# A nanobody on a PqqD family chaperone: interface notes

## The starting design and how it sits

The target is a PqqD family chaperone for lasso peptide biosynthesis from Oscillatoriales, possibly one domain of a longer protein. Proteins of this family bind the leader part of a precursor peptide.

Target sequence: MITQQSVVTIAPDRLASELEGEMVVLDLKSGAYYGLNEVGTDIWKAIEEPKSVSEVIEIVVTKYDVEKEQCKQDTIALLQELEATGLIEVKDAAMA

The binder is a nanobody (VHH), numbered sequentially along the chain rather than by an antibody scheme.

Starting design: EVQLVESGGGLVQAGGSLRLSCVASGIAGSSLDMAWYRQPPGNERDWVATIRPRIKGYADSVKGRFTVSRDNAKNTLYLQMNSLEPEDTATYYCWDEALKIWGQGTLVTVSS

The predicted pose of the binder on its target:
């Protein structure tokens, strides 16, 4: 389960390139590729270095100047999508 | 009871295009994570494409030729297939990740 204290990192063996403002991520093992929307692209760039979920939320809130509680929910949902797709790994900092 | 119904399959010449549809019936309308799979004759089902609210994914074999999309107002998932090759011949299935259900399938045959 993703919490604000969780640490997210890009999964290994992924290559990313930005085309026309959207990130395209290639899985080197399978050759599968994934497109991320604009917000997903920003989050991907932010976690090129491991970050807590709370840090990612603050980056998105600052960039889009949007209501904070809605932004938090949307960011967590996107991180859950990334985890379910296998593009990120999530580490629970509370159990580290 | 929720059912997924694919349509749009048929016979097409190599190089041609088809658009598949998958309509969710019953309680549906809010399935966010869906996918297309295909089963070539005599083979296992292979993943083709996935759509989530903010992410789309594609298998290497369909790179640049297939596009997944959806119309939430119609509860319809689409697969636009361009530059079709004989190797794309298969029964195509839609999949709802949340409900863990398959559609009945629609046959696509690509002749050379």
């Amino acid at each position: 389960m993703i919490t604000q204290q969780s640490v997210v990192t890009i999964a290994p063996d992924r290559l990313a390139s930005e085309l026309e403002g959207e990130m395209v991520v290639l899985d080197l093992k399978s050759g599968a590729y994934y497109g991320l929307n604009e917000v997903g692209t920003d989050i991907w760039k932010a976690i090129e270095e491991p970050k807590s979920v709370s840090e990612v939320i603050e980056i998105v809130v600052t960039k889009y100047d949007v209501e904070k509680e809605q932004c938090k929910q949307d960011t967590i949902a996107l991180l859950q999508e990334l985890e379910a797709t296998g593009l990120i790994e999530v580490k629970d900092a509370a159990m580290a | 009871e929720v059912q997924l119904v694919e349509s749009g399959g048929g016979l097409v010449q190599a190089g041609g295009s088809l658009r598949l549809s998958c309509v969710a019936s019953g309680i549906a309308g809010s399935s966010l994570d869906m996918a297309w799979y295909r089963q070539p004759p005599g083979n296992e089902r292979d993943w083709v494409a996935t759509i989530r609210p903010r992410i789309k994914g594609y298998a290497d074999s369909v790179k640049g030729r297939f596009t997944v999309s959806r119309d939430n107002a119609k509860n319809t998932l689409y697969l636009q297939m361009n530059s079709l090759e004989p190797e794309d011949t298969a029964t195509y299935y839609c999949w709802d990740e949340a409900l863990k259900i398959w559609g009945q399938g629609t046959l696509v045959t690509v002749s050379s």

Poses and verdicts alike came from a structure prediction model judging its own interfaces; nothing here was measured in a lab.

In the starting pose, the nanobody's CDR2 lay along the target strand G31 to L36, with target helix residues L78 to T85 on its other side. Binder residues R54, K56 and Y58 formed backbone-to-backbone hydrogen bonds with target N37, G35 and Y33. Between them, binder I55 sat against target Y34, L36, E81 and L82. Binder R52 and P53 met the helix, and R54 paired its positive charge with target D74 and E81. The framework helped at the edge: W47 touched target A32 and Y34, D60 touched G31, and K63 touched Y33.

## Positions 57 and 59, beside Y33 and Y34

The first candidate carried G57→A + A59→L. In the starting design, G57 had only light contact with target Y33 and Y34, and A59 had no steady contact with the target. The pair was strongly disfavored by the calculation, and the starting design stayed the current lead. The model gave neither new residue a dependable position, so the contacts do not explain the result. The added bulk of leucine may have been hard to fit.

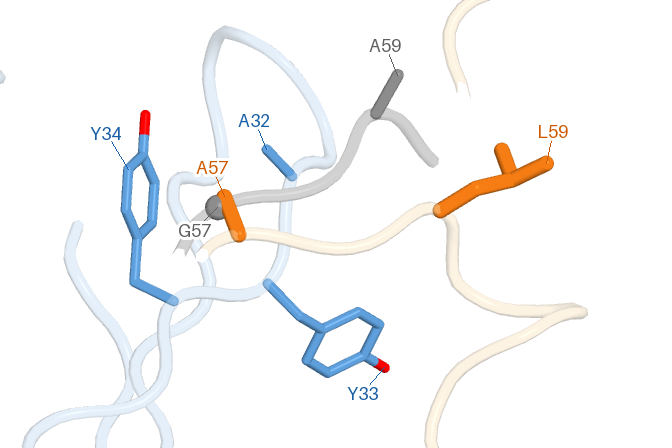
G57→A + A59→L near target A32, Y33 and Y34, with the old side chains in gray, the new ones in orange and the target's residues in blue. In every panel, a dashed line is a polar contact in that particular model; the text follows the consensus of the predictions, so the two can differ.

The next candidate made one change, G57→S, placing a small polar side chain where glycine had only light contact with target Y33 and Y34. It was expected to hurt binding badly, and was dropped. S57 did settle against target Y34, but neighboring R52 lost its contact with E81 and its hydrogen bond to T85, keeping only looser contact with T85. Losing those polar contacts on the helix may have outweighed what serine gained on the strand.

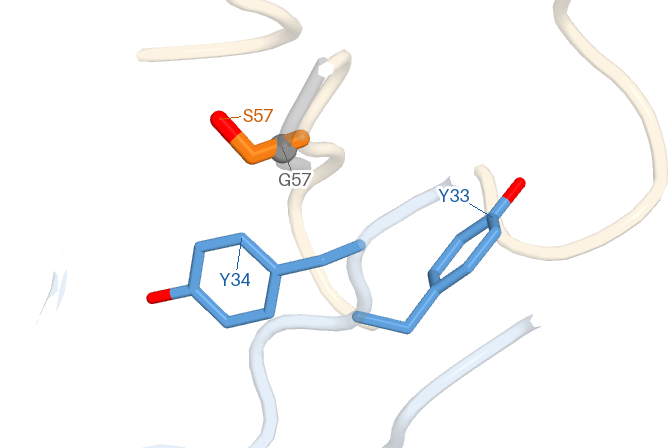
G57→S beside target Y33 and Y34.

## Across CDR2, from R52 to Y58

R52→V + I55→T changed two residues facing the helix side. R52 had touched target E81 and A84 and hydrogen-bonded T85, while I55 filled the space between target Y34, L36, E81 and L82. The calculation came down heavily against the pair, and the current lead was unchanged. Neither new side chain was placed with confidence. Valine cannot replace arginine's charge or hydrogen bonding, and threonine is less greasy than isoleucine; either loss could have contributed.

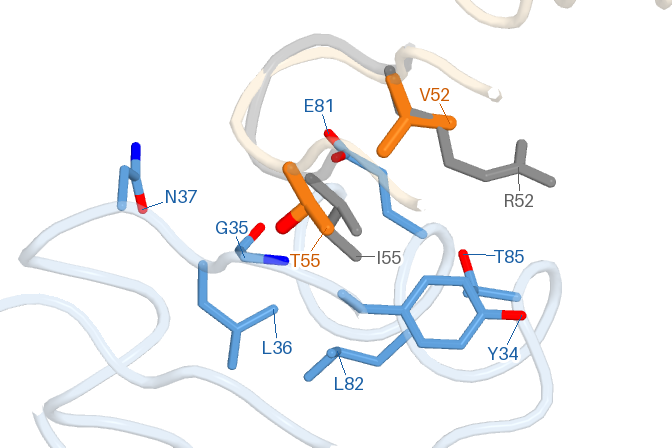
R52→V + I55→T laid onto the earlier design's pose, near target Y34, L36, E81, L82 and T85.

G57→D + Y58→R brought two charges to the strand side. G57 had light contact with target Y33 and Y34; Y58 lay against target Y33 and shared a backbone-to-backbone hydrogen bond with it. This candidate, too, was predicted to be far weaker, and it went no further. The model found no reliable position for either residue. Giving up an aromatic ring beside a tyrosine is a plausible cost, though the pair cannot show which change mattered more.

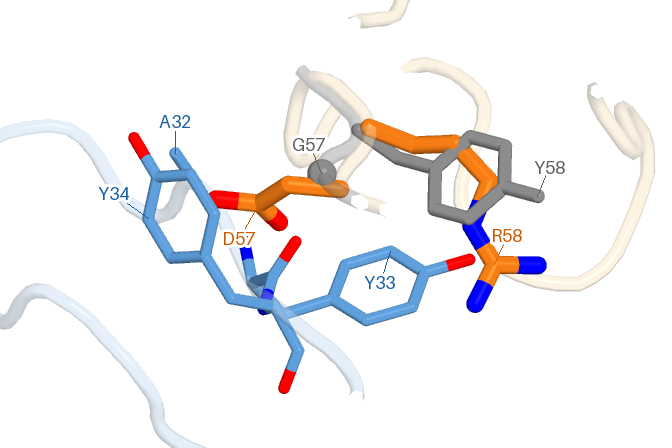
G57→D + Y58→R laid onto the earlier design's pose, near target A32, Y33 and Y34.

R54→V + I55→L replaced a charged residue with a greasy one and reshaped its greasy neighbor. R54 had touched target N37, L78 and E81, paired its charge with D74 and E81, and bonded to N37 and E81 through its backbone. I55 had sat against Y34, L36, E81 and L82. The pair was disfavored by the calculation, plainly but less severely than the candidates before it, and was not adopted. V54 kept the backbone pairing with N37 and touched L78; L55 reached only L36 and T85. Binder P53 gained a backbone hydrogen bond to N37. Losing every contact these two residues had with acidic E81 probably counted against the candidate.

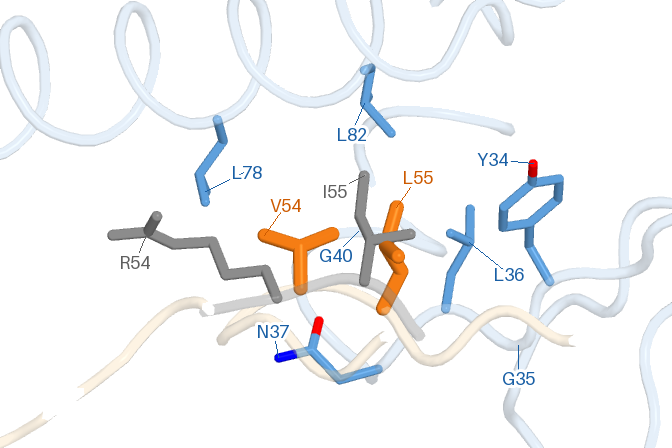
R54→V + I55→L near target L36, N37, L78 and L82.

P53→S tested a single position at the tip of CDR2, where proline rested against target E81. The change was expected to hurt a great deal, so P53 stayed. S53 had no trustworthy placement. Serine is smaller and lacks proline's rigid ring, which may have left this stretch less well held, but no contact shows that directly.

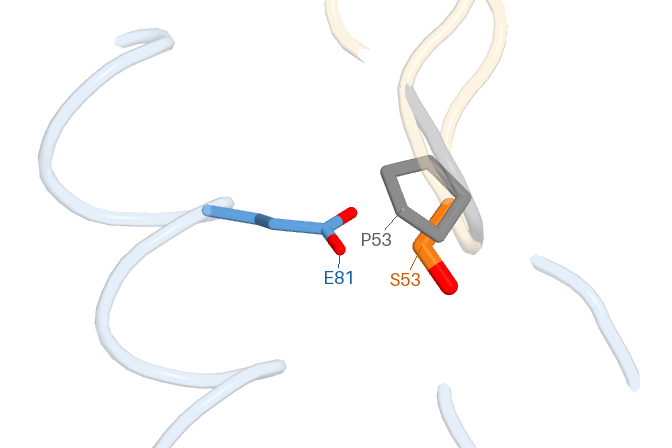
P53→S beside target E81.

G57→S + Y58→W brought serine back to position 57, now next to a larger aromatic residue. In the current lead, G57 had light contact with Y33 and Y34, and Y58 lay against Y33 while pairing with its backbone. The calculation favored this pair, which became the current lead. W58 kept the backbone bond to Y33 and spread over target V24, Y33, Y34 and G35, while S57 touched Y34. Binder D60 moved from G31 to Y33, touching and hydrogen-bonding it. R52 again gave up E81 and its hydrogen bond to T85, just as it had with serine alone. Because serine alone had been disfavored, the gain seems to depend on tryptophan, whose broad ring suits this tyrosine-rich strand.

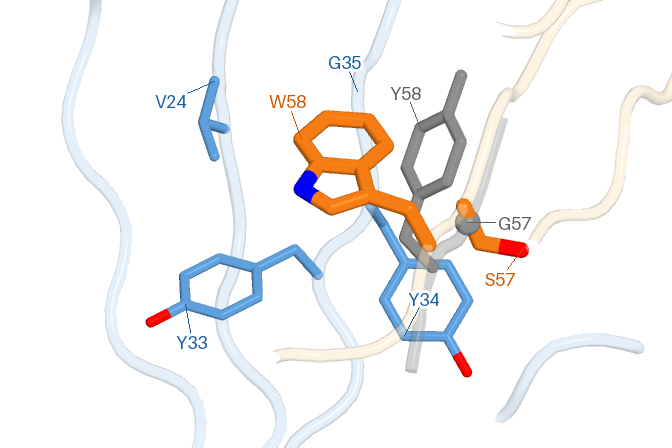
G57→S + Y58→W near target V24, Y33, Y34 and G35.

I55→T + K56→Q worked in the middle of the loop. I55 touched target Y34, L36, E81 and L82, while K56 met the target through a backbone-to-backbone hydrogen bond with G35. The verdict was strongly unfavorable, and both original residues remained. Q56 kept the pairing with G35. T55 hydrogen-bonded E81 through both its side chain and its backbone, but of its greasy neighbors it still touched only L36; R52 regained contact with E81. The new polar contacts apparently did not make up for isoleucine's lost greasy surface.

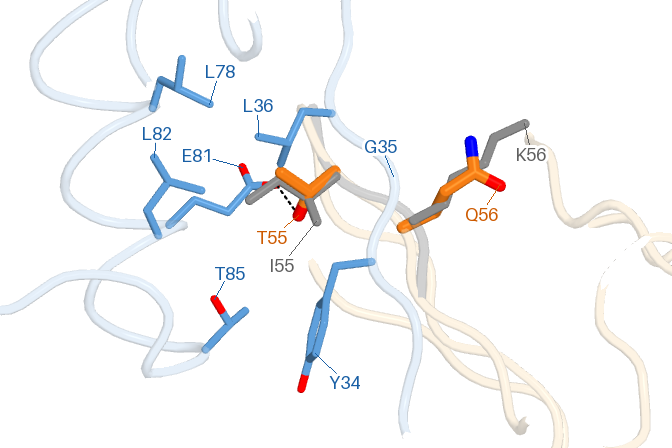
I55→T + K56→Q near target Y34, G35, L36, E81 and L82.

## Position 54, facing N37 and E81

R54→N exchanged a long, positively charged side chain for a short, neutral, polar one. In the current lead, R54 touched target L78 and E81, paired its charge with E81 and also bonded to E81 through its backbone. The change was favored by the calculation and was carried forward. N54 hydrogen-bonded both N37 and E81 with its side chain, paired with N37 backbone to backbone, and kept its backbone bond to E81 and its contact with L78. Binder I55 gained a backbone hydrogen bond to E81, while D60 lost its bond to Y33. A compact polar side chain that reaches both N37 and E81 may suit this spot better than charge pairing alone.

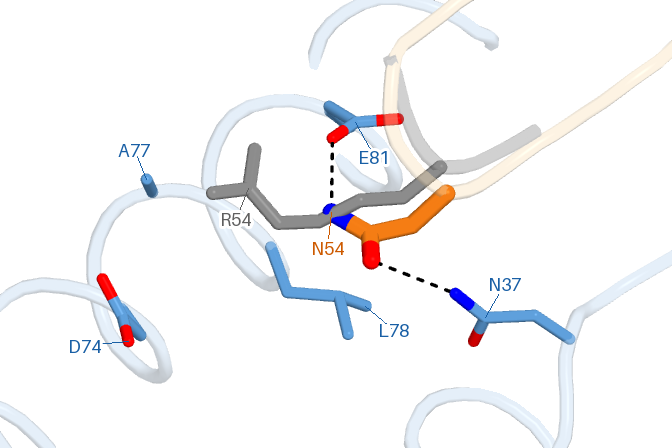
R54→N near target N37, L78 and E81.

N54→A then removed that polar group while leaving the rest of the current lead intact. N54 had been touching N37, L78 and E81, with side-chain hydrogen bonds to N37 and E81 and backbone bonds to the same two residues. The calculation plainly disfavored alanine, and N54 was retained. A54 kept both backbone bonds and its contact with L78, but the side-chain hydrogen bonds were gone. As the only change, this suggests that the asparagine side chain itself contributed.

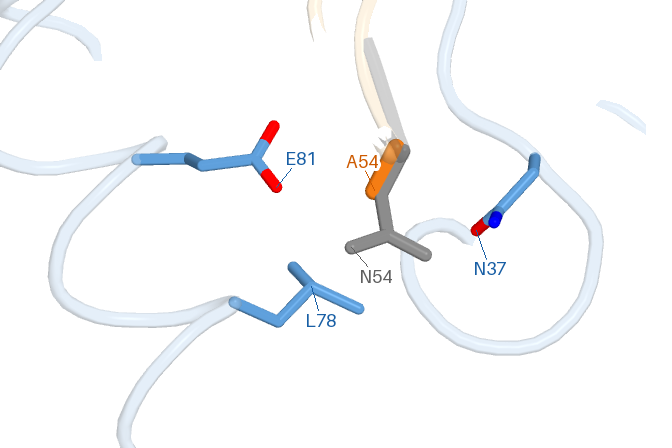
N54→A near target N37, L78 and E81.

N54→R + I55→V restored the original arginine and trimmed its neighbor. N54 had its bonds to N37 and E81; I55 touched target Y34, L36, E81 and L82 and bonded to E81 through its backbone. This pair was expected to hurt, by a plain margin, and was set aside. R54 regained its charge pairing with E81 and touched A77 and L78, but made no contact with N37. V55 kept its backbone bond to E81 and its contact with Y34 and L36, but lost L82. D60 bonded to Y33 again. Lost polar contact with N37 and a smaller greasy side chain could both have played a part.

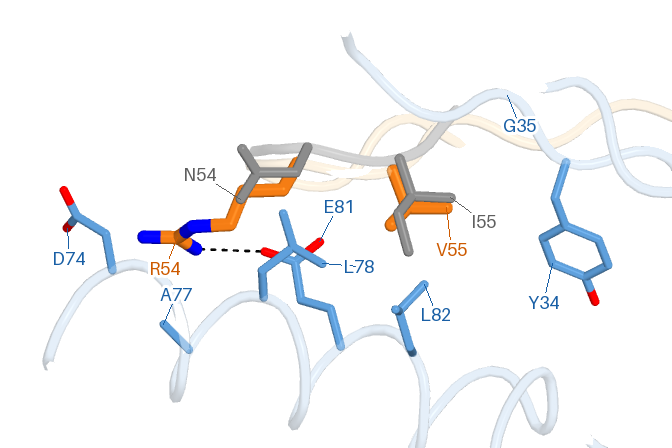
N54→R + I55→V near target Y34, A77, L78, E81 and L82.

## Position 53, beside E81

P53→Y put a large aromatic residue where proline rested against target E81. The change was strongly disfavored by the calculation, and proline stayed. Y53 made only faint contact with N37 and E81, and neighboring N54 lost part of its contact with E81. The ring's size may have disturbed a neighbor that had been well placed.

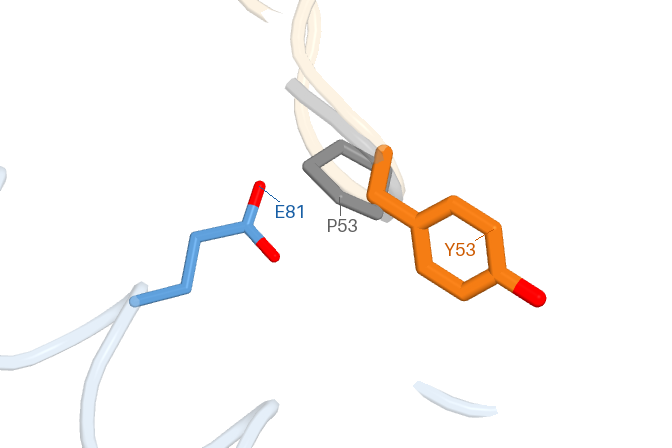
P53→Y beside target E81.

P53→H + N54→K altered two neighbors together. P53 rested against E81, and N54 held N37 and E81 through side-chain and backbone hydrogen bonds while touching L78. The predicted effect was a severe loss, leaving the current lead as it was. Neither histidine nor lysine could be placed with confidence. Lysine's positive charge might have been expected to suit E81, so charge alone seems a poor guide here.

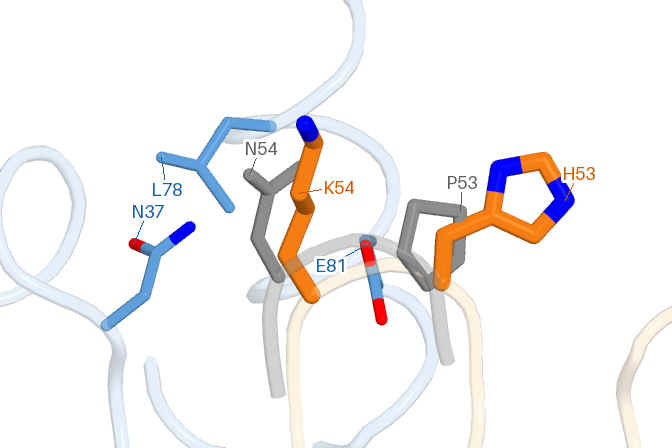
P53→H + N54→K near target N37, L78 and E81.

## Positions 33 and 98, in CDR1 and CDR3

D33→T + A98→G lay away from the CDR2 contacts. Neither D33 in CDR1 nor A98 in CDR3 had a steady contact with the target. The calculation favored the pair, and both changes joined the current lead. T33 and G98 did not touch the target steadily either, so the contacts do not explain the gain. An indirect effect within the nanobody is possible, and the two changes were never separated.

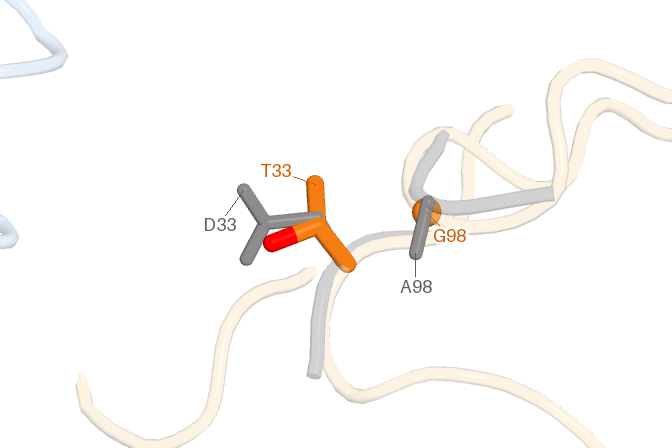
D33→T + A98→G in the binder, with no target residue close enough to be drawn.

## CDR2 between the strand and the helix

I55→T + S57→G weakened the greasy character of one position and returned the other to its original glycine. I55 touched target Y34, L36, E81 and L82 and had a backbone bond to E81; S57 touched Y34. The pair was judged far worse, and neither change was kept. T55 held on to L36 and hydrogen-bonded E81 with both side chain and backbone, while G57 had only light contact with Y33 and Y34. R52 regained E81. As before with threonine, added polar contact with E81 came with less greasy contact, a trade that may be unfavorable.

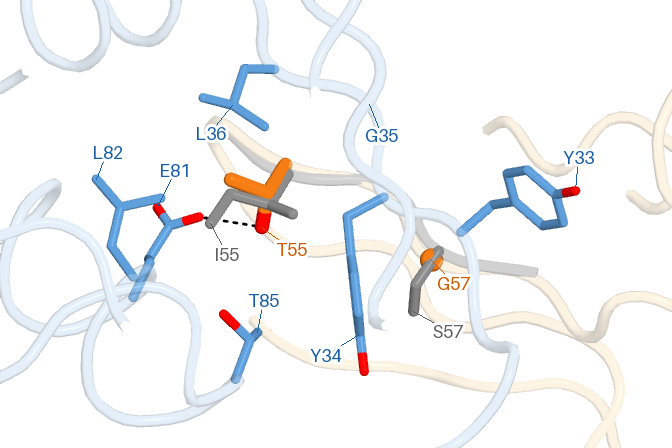
I55→T + S57→G near target Y33, Y34, L36, E81 and L82.

P53→E + K56→Q gave the loop tip a negative charge. P53 had rested against target E81, and K56 had paired with G35 through the backbone. This candidate was expected to hurt binding severely, and it was rejected. Q56 preserved the pairing with G35, but E53 sat close to E81, which has the same charge. Repulsion between the two acids is a likely contributor.

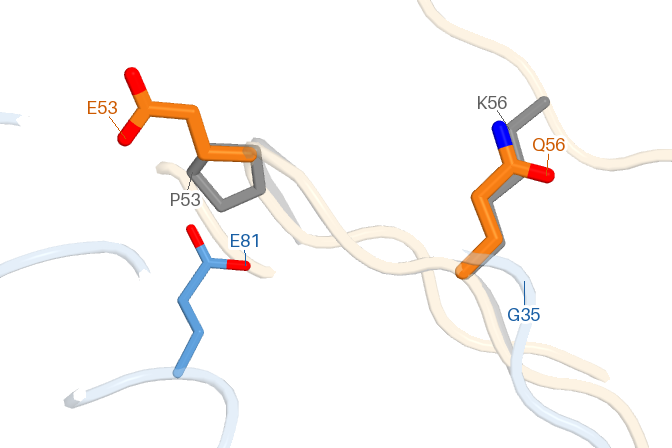
P53→E + K56→Q near target G35 and E81.

I55→E + W58→F changed two of the loop's main greasy contacts. I55 sat against Y34, L36, E81 and L82, with a backbone bond to E81; W58 covered Y33, Y34 and G35 while pairing with the backbone of Y33. The calculation weighed heavily against the pair, and the current lead stood. Neither new residue was placed reliably. An acid is a poor match for a greasy pocket beside E81, though the smaller phenylalanine ring may also have cost contact.

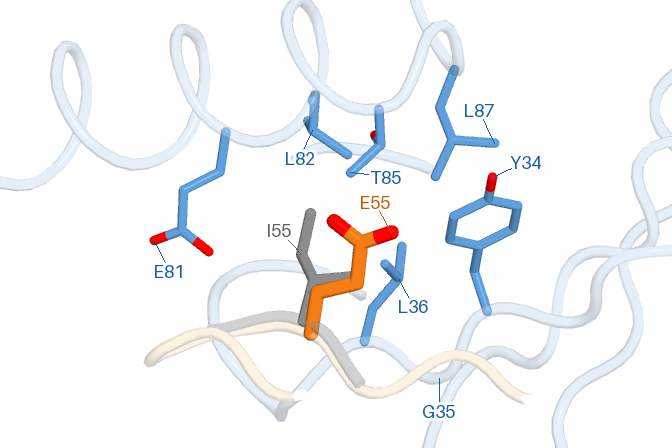
I55→E laid onto the earlier design's pose, near target Y34, L36, E81 and L82.

P53→L + S57→L added two flexible greasy side chains. P53 rested against E81, and S57 touched Y34. The result was strongly disfavored, so proline and serine remained. The model could not place either leucine with confidence, and the contacts give no clear cause. Bulk at position 57 and the loss of proline's rigidity at 53 are both possible reasons.

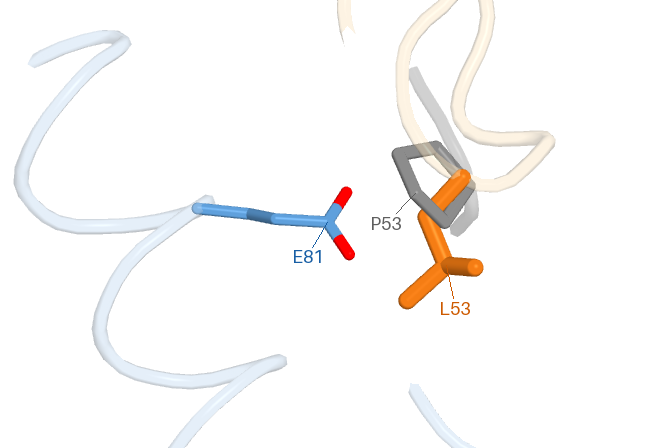
P53→L laid onto the earlier design's pose, beside target E81.

## The resulting complex

The best design overall carried D33→T, R54→N, G57→S, Y58→W and A98→G. It was strongly favored over the starting design by the calculation, and its interface was predicted with confidence.

Final design: EVQLVESGGGLVQAGGSLRLSCVASGIAGSSLTMAWYRQPPGNERDWVATIRPNIKSWADSVKGRFTVSRDNAKNTLYLQMNSLEPEDTATYYCWDEGLKIWGQGTLVTVSS

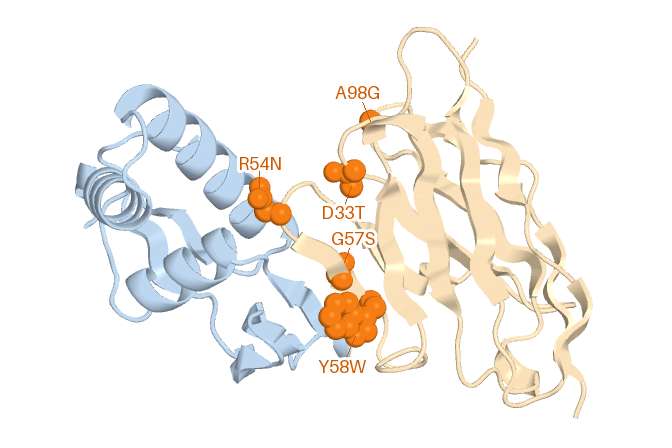
The whole final complex, with the target in pale blue, the binder in pale orange and the side chains that differ from the start as orange spheres.

## What this target wants from a binder

The predictions favor a CDR2 that pairs with the target's strand through its backbone while its side chains reach both the strand and the helix. Binder positions 54, 56 and 58 supply that pairing, to N37, G35 and Y33.

At position 58, the strand's tyrosines seem to want a broad aromatic. Tryptophan was favored over tyrosine when serine was at 57; arginine and phenylalanine appeared only in disfavored pairs. Position 57 seems to want something small, but its neighbor matters: serine was disfavored beside Y58 and part of a favored pair with W58.

At position 55, isoleucine fits between Y34, L36 and L82. Threonine, leucine, valine and glutamate all appeared in disfavored candidates, though always with a second change. Position 54 favors a short polar side chain able to hydrogen-bond N37 and E81. Asparagine was favored over both arginine and alanine in single changes, so a positive charge facing E81 was not enough.

Position 53 favors proline. Serine and tyrosine were each strongly disfavored alone, and histidine, glutamate and leucine did no better in pairs. An acid there is best avoided, since it would face E81.

Other positions are less certain. R52 touches the helix, but its only replacement came with another change. K56→Q kept its backbone bond, yet both candidates carrying it were disfavored, so its own effect is unknown. The gain from T33 and G98 remains unexplained: a reminder that a favored change need not touch the target.